Substitutions in a nanobody against a manganese transport regulator

The starting design is a 113-residue nanobody modelled against a mostly helical face of the manganese transport regulator from Thermoprotei. All structures and binding outcomes here come from computational prediction, and none is measured. Residues are numbered sequentially along each chain, with no antibody numbering scheme.

Target sequence: MVRKRCEEYLEAIYGMIVSGENPGIRKLARVLGVKPSSVVEYLRKMCEQGYIIYEQGGKINLTARGFRIAQEICRRHKLIKDFLIEIGVPEEIAEKDACYIEHGIHEVTLAKLEEFLEKKFLRTK

Starting nanobody: QVQLQESGGGLVQAGGSLRLSCAASGNTASLKYMGWYRQAPGKEREFVAAILGKEYKVYADSVKGRFTISRDNAKNTVYLQMNSLKPEDTAVYYCASDDLIYWGQGTQVTVSS

A model of the two together, with the target as the first chain:
């Protein structure tokens, strides 16, 4: 649970950065459905643990460690979503289900999903 | 669907420099991540550097201060300037995009002592 929450923060921070936005406390609070004061407290903890660099004034940056975790979660999301779309799930539902599944799926299952997608791509020529 | 092609690898003496290039083609309109990984013989592939969004850069601790990632958006090309090269930088260097979904074929970098 603490690990899942940290992943949710890192994923949100990463998503804002790749979209060209600056991560901010109010925006994170809105996206994560928590109070701004809770965001501040959690970011300080994440900074102590080496996942982010968090400066007074609200500037938030990823460390290399935080970046790699965020990137892995986003890879899981995309892989799961692509699989669900391939088996016929509408994109909007595939997006929502990928968000639920990405935090609870085992690596062996992800590897098999990736294998399936690669085999499907080759068979479609 | 995106195709990635690396270039610029080769043999260089320790202390030397190389500049790697990764050209992206295909459906590149929304590329938001491009990065470099490397794999030495008998080792796992490891993160080197990445550029996210417009100009947000991340480096592995082992290459900070020696390597610089940059992007030319007009050419859909990402560069890795590698300075002060060491024998331990010897590896196949891979370009990756879209959260590690697309990969290039790799380019060999060999640093001799």
């Amino acid at each position: 649970m603490v690990r899942k929450r940290c992943e949710e923060y890192l994923e949100a921070i990463y998503g804002m950065i790749v979209s060209g936005e600056n991560p901010g406390i109010r925006k994170l609070a809105r996206v994560l459905g928590v109070k701004p004061s809770s965001v501040v407290e959690y970011l300080r903890k994440m900074c102590e643990q080496g996942y982010i660099i968090y400066e007074q004034g609200g500037k938030i940056n990823l460390t290399a460690r935080g970046f790699r975790i965020a990137q892995e979660i986003c890879r899981r999301h995309k892989l799961i979503k692509d699989f669900l779309i391939e088996i016929g799930v509408p994109e909007e539902i595939a997006e929502k289900d990928a968000c639920y599944i990405e935090h609870g799926i085992h690596e062996v299952t992800l590897a098999k999903l990736e294998e399936f997608l690669e085999k499907k791509f080759l068979r479609t020529k | 669907q995106v195709q990635l092609q690396e270039s610029g690898g080769g043999l260089v003496q320790a202390g030397g420099s190389l500049r790697l290039s990764c050209a992206a083609s295909g459906n590149t309109a929304s590329l938001k991540y491009m990065g470099w990984y490397r794999q030495a013989p008998g080792k796992e592939r490891e993160f080197v550097a990445a550029i996210l969004g417009k100009e947000y850069k991340v480096y592995a601790d082992s290459v900070k201060g020696r390597f610089t990632i940059s992007r030319d958006n007009a050419k859909n090309t990402v560069y890795l300037q590698m300075n002060s090269l060491k024998p331990e930088d010897t590896a196949v260097y891979y370009c990756a995009s879209d959260d590690l979904i697309y990969w290039g074929q790799g380019t060999q970098v060999t640093v001799s002592s």

The binder's Tyr33, Phe47, Ala50, Leu52 and Val58 gather around target Phe67. Binder Tyr33 and Tyr37 hydrogen bond to target Gln71, which binder Leu100 also touches. In CDR2, Tyr56 hydrogen bonds to target Asn61 and the backbone of Leu62, while Asp99 in CDR3 reaches target Tyr14. This design is the current lead at the outset.

The first mutant combines L52V and I101E. Leu52 in CDR2 lies against target Tyr14, Ile17 and Phe67, and Ile101 in CDR3 grazes target Arg75 and Lys78. For binding to the target, the pair is predicted to be inconsequential, so the lead stays. Val52 keeps the leucine's partners and adds target Val18. Glu101 forms a salt bridge with Lys78, perhaps too exposed to water to be worth much.

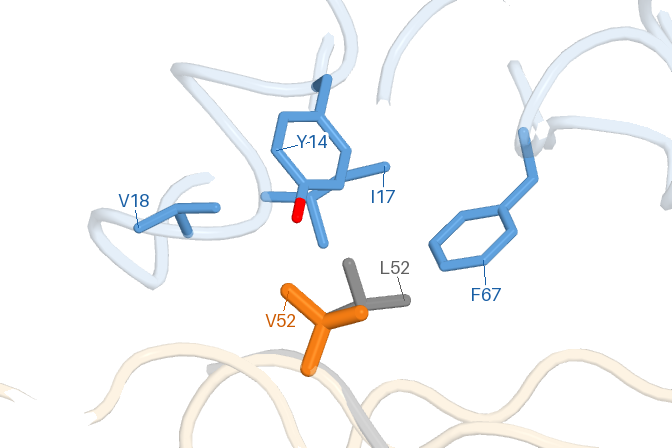
L52V beside target Tyr14, Ile17, Val18 and Phe67, with the old side chain gray, the new one orange and target residues blue. Dashes in these pictures mark polar contacts in a single prediction; the text follows the consensus of the predictions, so the two can differ.

D99M replaces the aspartate that rests on and hydrogen bonds to target Tyr14. With it introduced, predicted affinity holds about steady, and the lead is unchanged. Met99 leaves Tyr14 for target Cys74, Arg75 and Lys78, so the new packing may simply offset what is lost.

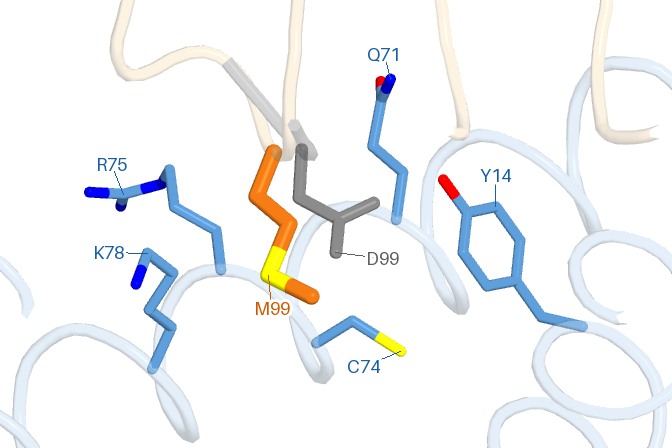
D99M with target Tyr14, Gln71, Cys74, Arg75 and Lys78.

L52V on its own shortens the side chain facing target Tyr14, Ile17 and Phe67. Swapped into the current lead, it makes little difference to modelled binding and is not kept. Valine again touches all of these plus Val18, suggesting that either aliphatic residue suits this hydrophobic patch.

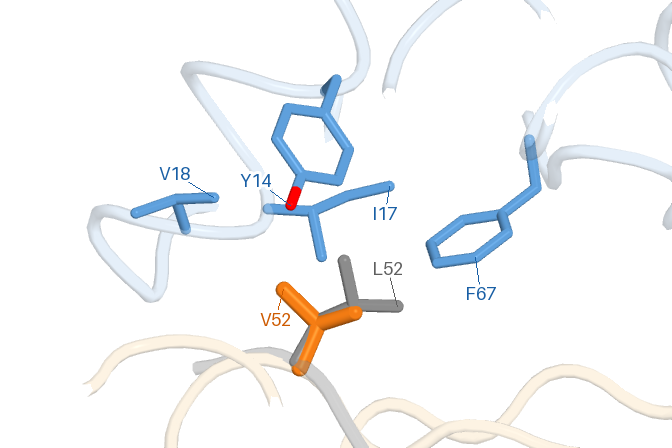
L52V with target Tyr14, Ile17, Val18 and Phe67.

The next mutant pairs L52Q, at the same patch, with V58L, where the CDR2 valine touches target Phe67. Binding is expected to drop far below that of the current lead, which stands. The model cannot place this mutant reliably, so there are no contacts to read. A polar amide in a hydrophobic patch is a plausible cause, but the differently branched Leu58 could also contribute.

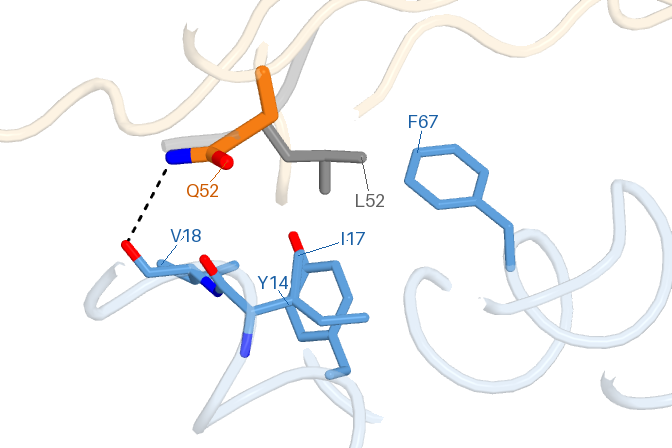
L52Q with target Tyr14, Ile17, Val18 and Phe67.

V58I and D99L together alter the valine on target Phe67 and the aspartate bonded to target Tyr14. In this mutant the binder's predicted hold is stronger, and it becomes the current lead. Ile58 keeps Phe67 and adds target Ala64. Leu99 gives up the hydrogen bond but stays against Tyr14 while reaching target Cys74, Arg75 and Lys78. Fuller nonpolar packing probably explains the gain, though neither substitution can be credited separately.

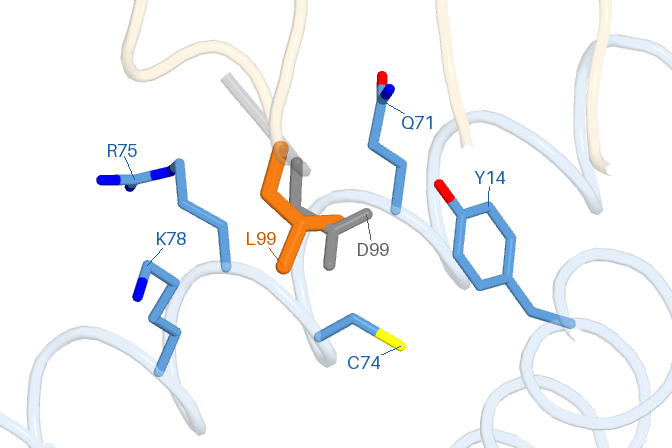
D99L with target Tyr14, Gln71, Cys74, Arg75 and Lys78.

I58A trims the side chain covering target Ala64 and Phe67. The computed outcome is a greatly destabilized complex, and Ile58 stays. No dependable binding arrangement emerges. A methyl group is probably too small to fill the space beside Phe67.

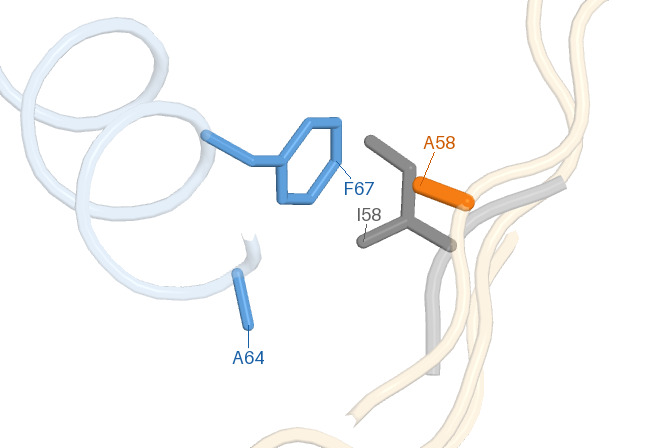
I58A with target Ala64 and Phe67.

E55D shortens a CDR2 residue that has no persistent contact with the target. For predicted binding the substitution is beneficial, and it joins the current lead. Asp55 makes no lasting contact either, so the contacts do not explain the gain. An effect on loop shape is possible.

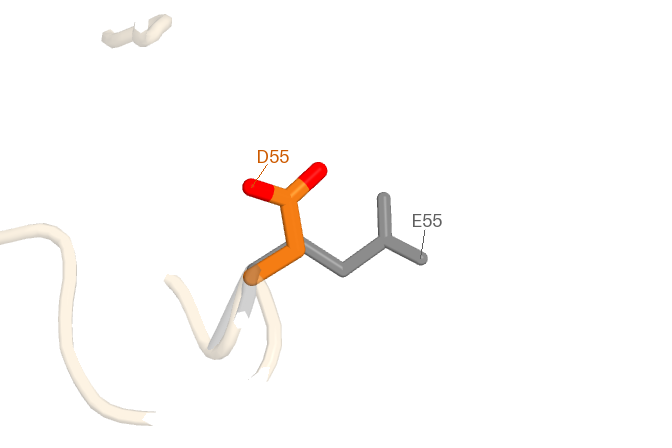
E55D, with no target residue near enough to be drawn.

K32S and L99N change the CDR1 lysine lying on target Val18 and the leucine spanning target Tyr14, Cys74, Arg75 and Lys78. With both introduced, predicted affinity falls, and neither is kept. Ser32 only brushes Val18. Asn99 hydrogen bonds to Tyr14 and touches Cys74 but leaves Arg75 and Lys78, and binder Leu52 loses target Phe67. The hydrogen bond apparently cannot repay the packing lost across these sites.

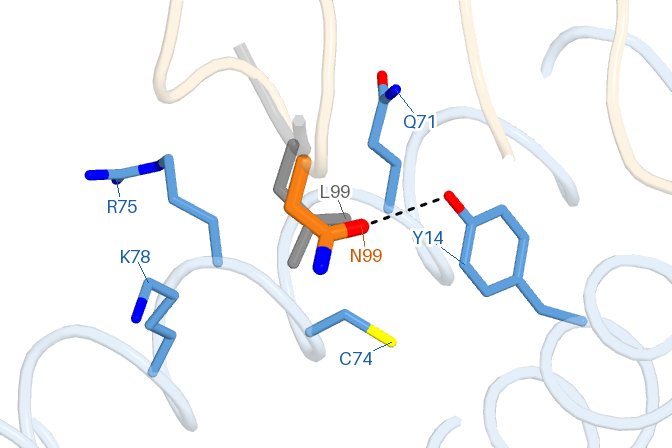
L99N with target Tyr14, Gln71, Cys74, Arg75 and Lys78.

Next come K54A and L99F. Lys54 in CDR2 rests on target Gly20, and Leu99 spans the surface from target Tyr14 to Lys78. Swapped into the current lead, the pair impairs modelled binding and is dropped. Ala54 has no stable contact, and Phe99 retains only target Cys74. The rigid ring may fit poorly here, although the loss at position 54 clouds the reading.

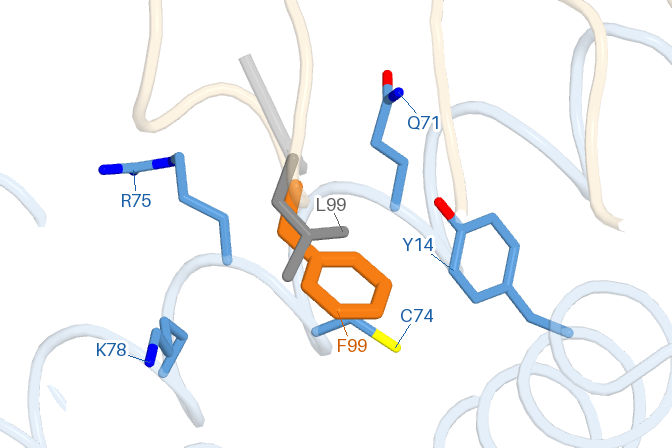
L99F with target Tyr14, Gln71, Cys74, Arg75 and Lys78.

G53Y with L99I changes that same leucine and a CDR2 glycine that skims target Ile17, Val18 and Gly20. Binding is expected to decrease, so the current lead remains. Tyr53 lies on target Ser19 and Gly20, and binder Lys54 gains a hydrogen bond to the Gly20 backbone, but binder Leu52 loses target Tyr14 and Ile17. Ile99 keeps only target Cys74 and Lys78. The tyrosine may displace CDR2, and isoleucine's branching may fit less well; the effects cannot be separated.

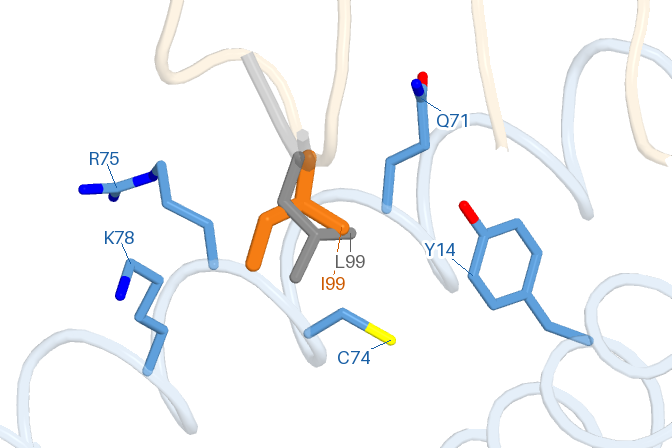
L99I with target Tyr14, Gln71, Cys74, Arg75 and Lys78.

A50F enlarges a CDR2 alanine that sits against target Phe67. In this mutant the predicted hold is far weaker, and Ala50 stays. Phe50 still touches Phe67, but binder Tyr33 shifts to target Val18, losing Phe67 and both its packing and hydrogen bond with Gln71. The added ring seems to crowd out its neighbor.

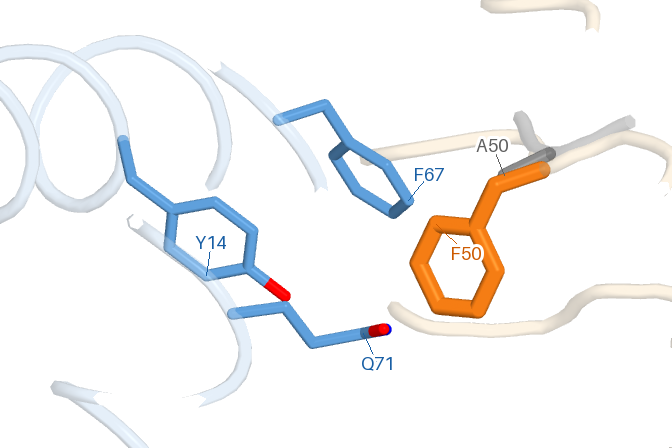
A50F with target Tyr14, Phe67 and Gln71.

D98A removes a CDR3 carboxylate from a residue that only grazes target Lys78. The computed outcome is a less stable complex, so Asp98 is retained. Ala98 has no consistent contact. So faint a touch hardly explains the loss, but the aspartate may attract the nearby positive charge or support the loop.

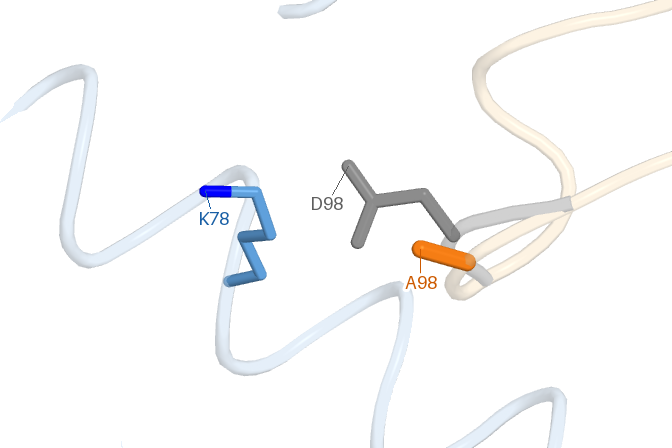
D98A with target Lys78.

Y33E replaces the CDR1 tyrosine that lies against target Phe67 and Gln71 and hydrogen bonds to the latter. For binding, the substitution is predicted to be beneficial, and the mutant becomes the current lead. Glu33 hydrogen bonds to both Gln71 and target Tyr14, and packs against Tyr14 and Phe67. Its carboxylate likely suits the hydroxyl and amide bordering the patch, while its methylenes preserve some nonpolar contact.

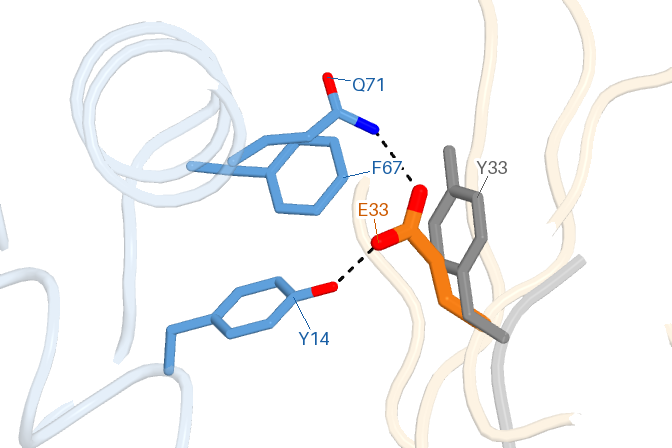
Y33E with target Tyr14, Phe67 and Gln71.

K54S shortens the lysine resting on target Gly20. With it introduced, predicted affinity holds roughly steady, and the lead is unchanged. Ser54 makes no lasting contact, and binder Tyr56 stops packing against target Asn61. The Gly20 contact seems dispensable, which hints that L99F was the costlier partner of K54A.

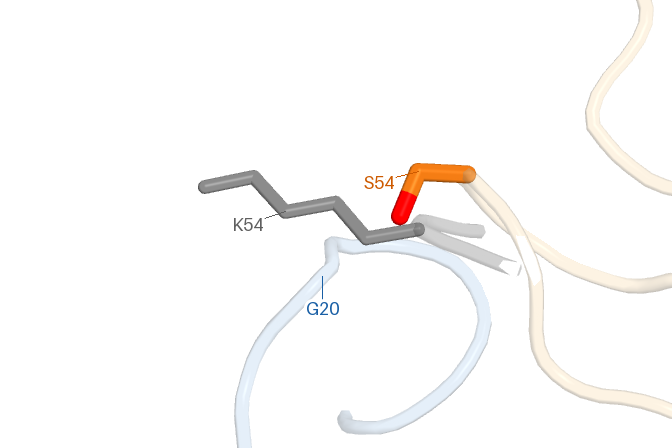
K54S with target Gly20.

G53R and Y56H both fall in CDR2. Gly53 skims target Ile17 and Val18, while Tyr56 lies against target Ile17 and Asn61 and hydrogen bonds to Asn61 and the Leu62 backbone. Swapped into the current lead, the pair weakens modelled binding and is not carried forward. Arg53 touches target Ser19, and His56 keeps the packing but loses the hydrogen bonds. Binder Gln1, Glu33 and Leu52 also lose target Phe121, Phe67 and Tyr14, respectively. Histidine's shorter reach, added bulk at position 53, or both could be responsible.

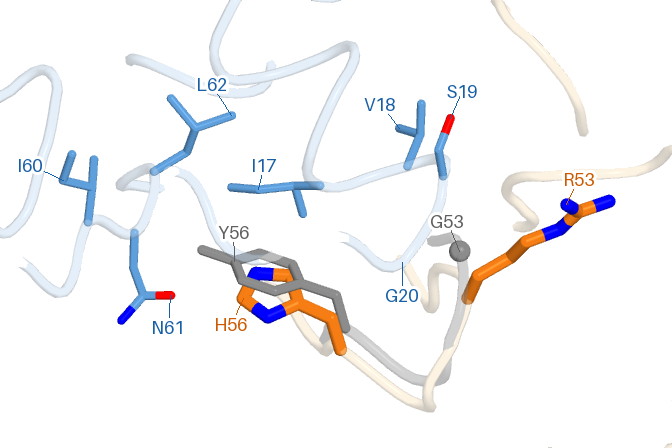
Y56H and G53R with target Ile17, Val18, Ser19, Gly20, Ile60, Asn61 and Leu62.

K32R changes a lysine that now only brushes target Val18. Binding is expected to stay about level with the current lead, which keeps Lys32. Arg32 settles more fully against Val18, but this peripheral contact appears to add little.

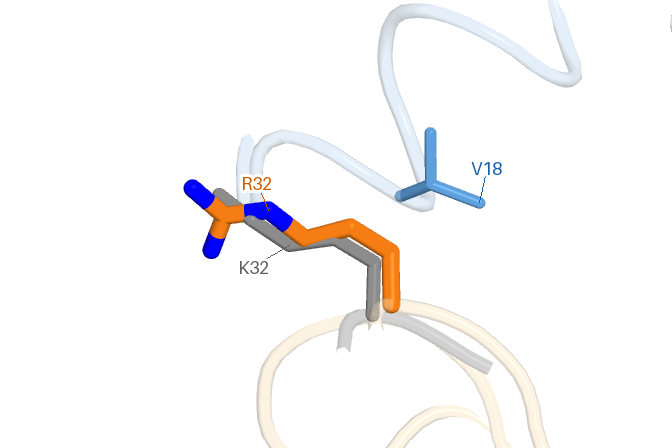
K32R with target Val18.

L52R replaces the leucine now nestled among target Tyr14, Ile17, Val18 and Phe67. In this mutant the predicted hold is much weaker, and Leu52 stays. Arg52 hydrogen bonds to Tyr14 but loses Ile17. Elsewhere, binder Lys54 leaves target Gly20, Tyr56 loses its hydrogen bond to target Asn61, and Ile58 leaves target Leu62. A long, charged side chain in this hydrophobic patch probably unsettles much of CDR2.

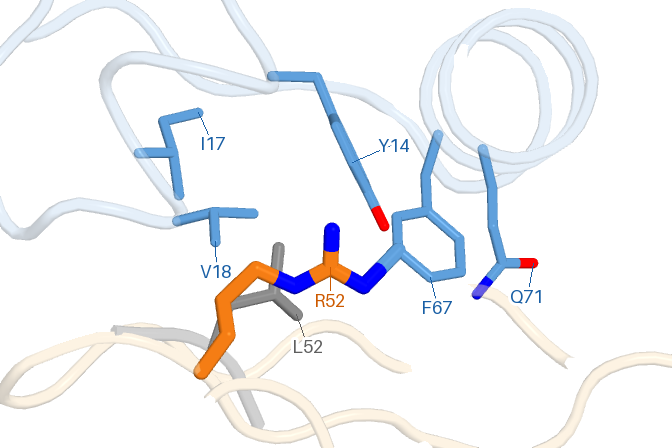
L52R with target Tyr14, Ile17, Val18, Phe67 and Gln71.

The best design overall carries Y33E, E55D, V58I and D99L. It is predicted to bind far better than the starting design, and its interface is modelled with confidence.

Final nanobody: QVQLQESGGGLVQAGGSLRLSCAASGNTASLKEMGWYRQAPGKEREFVAAILGKDYKIYADSVKGRFTISRDNAKNTVYLQMNSLKPEDTAVYYCASDLLIYWGQGTQVTVSS

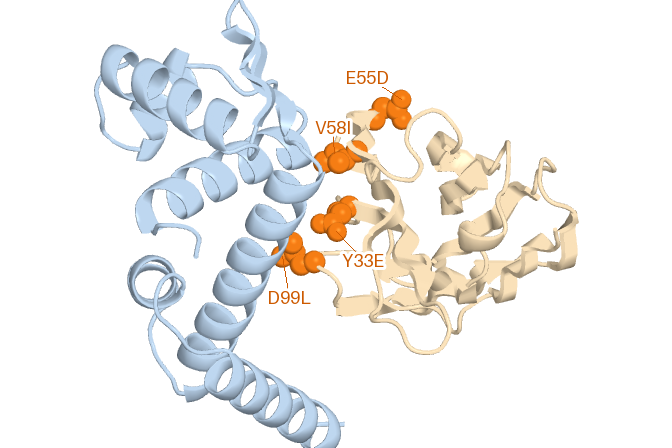
The whole final complex, with the target pale blue, the binder pale orange and the side chains that differ from the start as orange spheres.

The predictions favor a binder that closely covers the target's hydrophobic patch of Tyr14, Ile17, Val18 and Phe67. On the binder, that means leucine or valine at 52, a small alanine at 50, and isoleucine at 58, with Phe47 alongside. They favor polar partners at the edges: Glu33 for target Tyr14 and Gln71, Tyr37 for Gln71, and Tyr56 for target Asn61 and the Leu62 backbone. Leucine at 99, spanning target Tyr14 to Lys78, features in the best design, although it arrived together with Ile58. Asp55 and Asp98 are preferred despite little or no direct contact, while binder positions 32 and 54 show some tolerance.

The predictions argue most strongly against arginine at 52, a bulky ring at 50 and alanine at 58. With less certainty, since these came in pairs, they also disfavor glutamine at 52, large residues at 53, histidine at 56, and asparagine, phenylalanine or isoleucine at 99. An added hydrogen bond or salt bridge is not enough by itself to improve predicted binding, particularly when the surrounding packing suffers.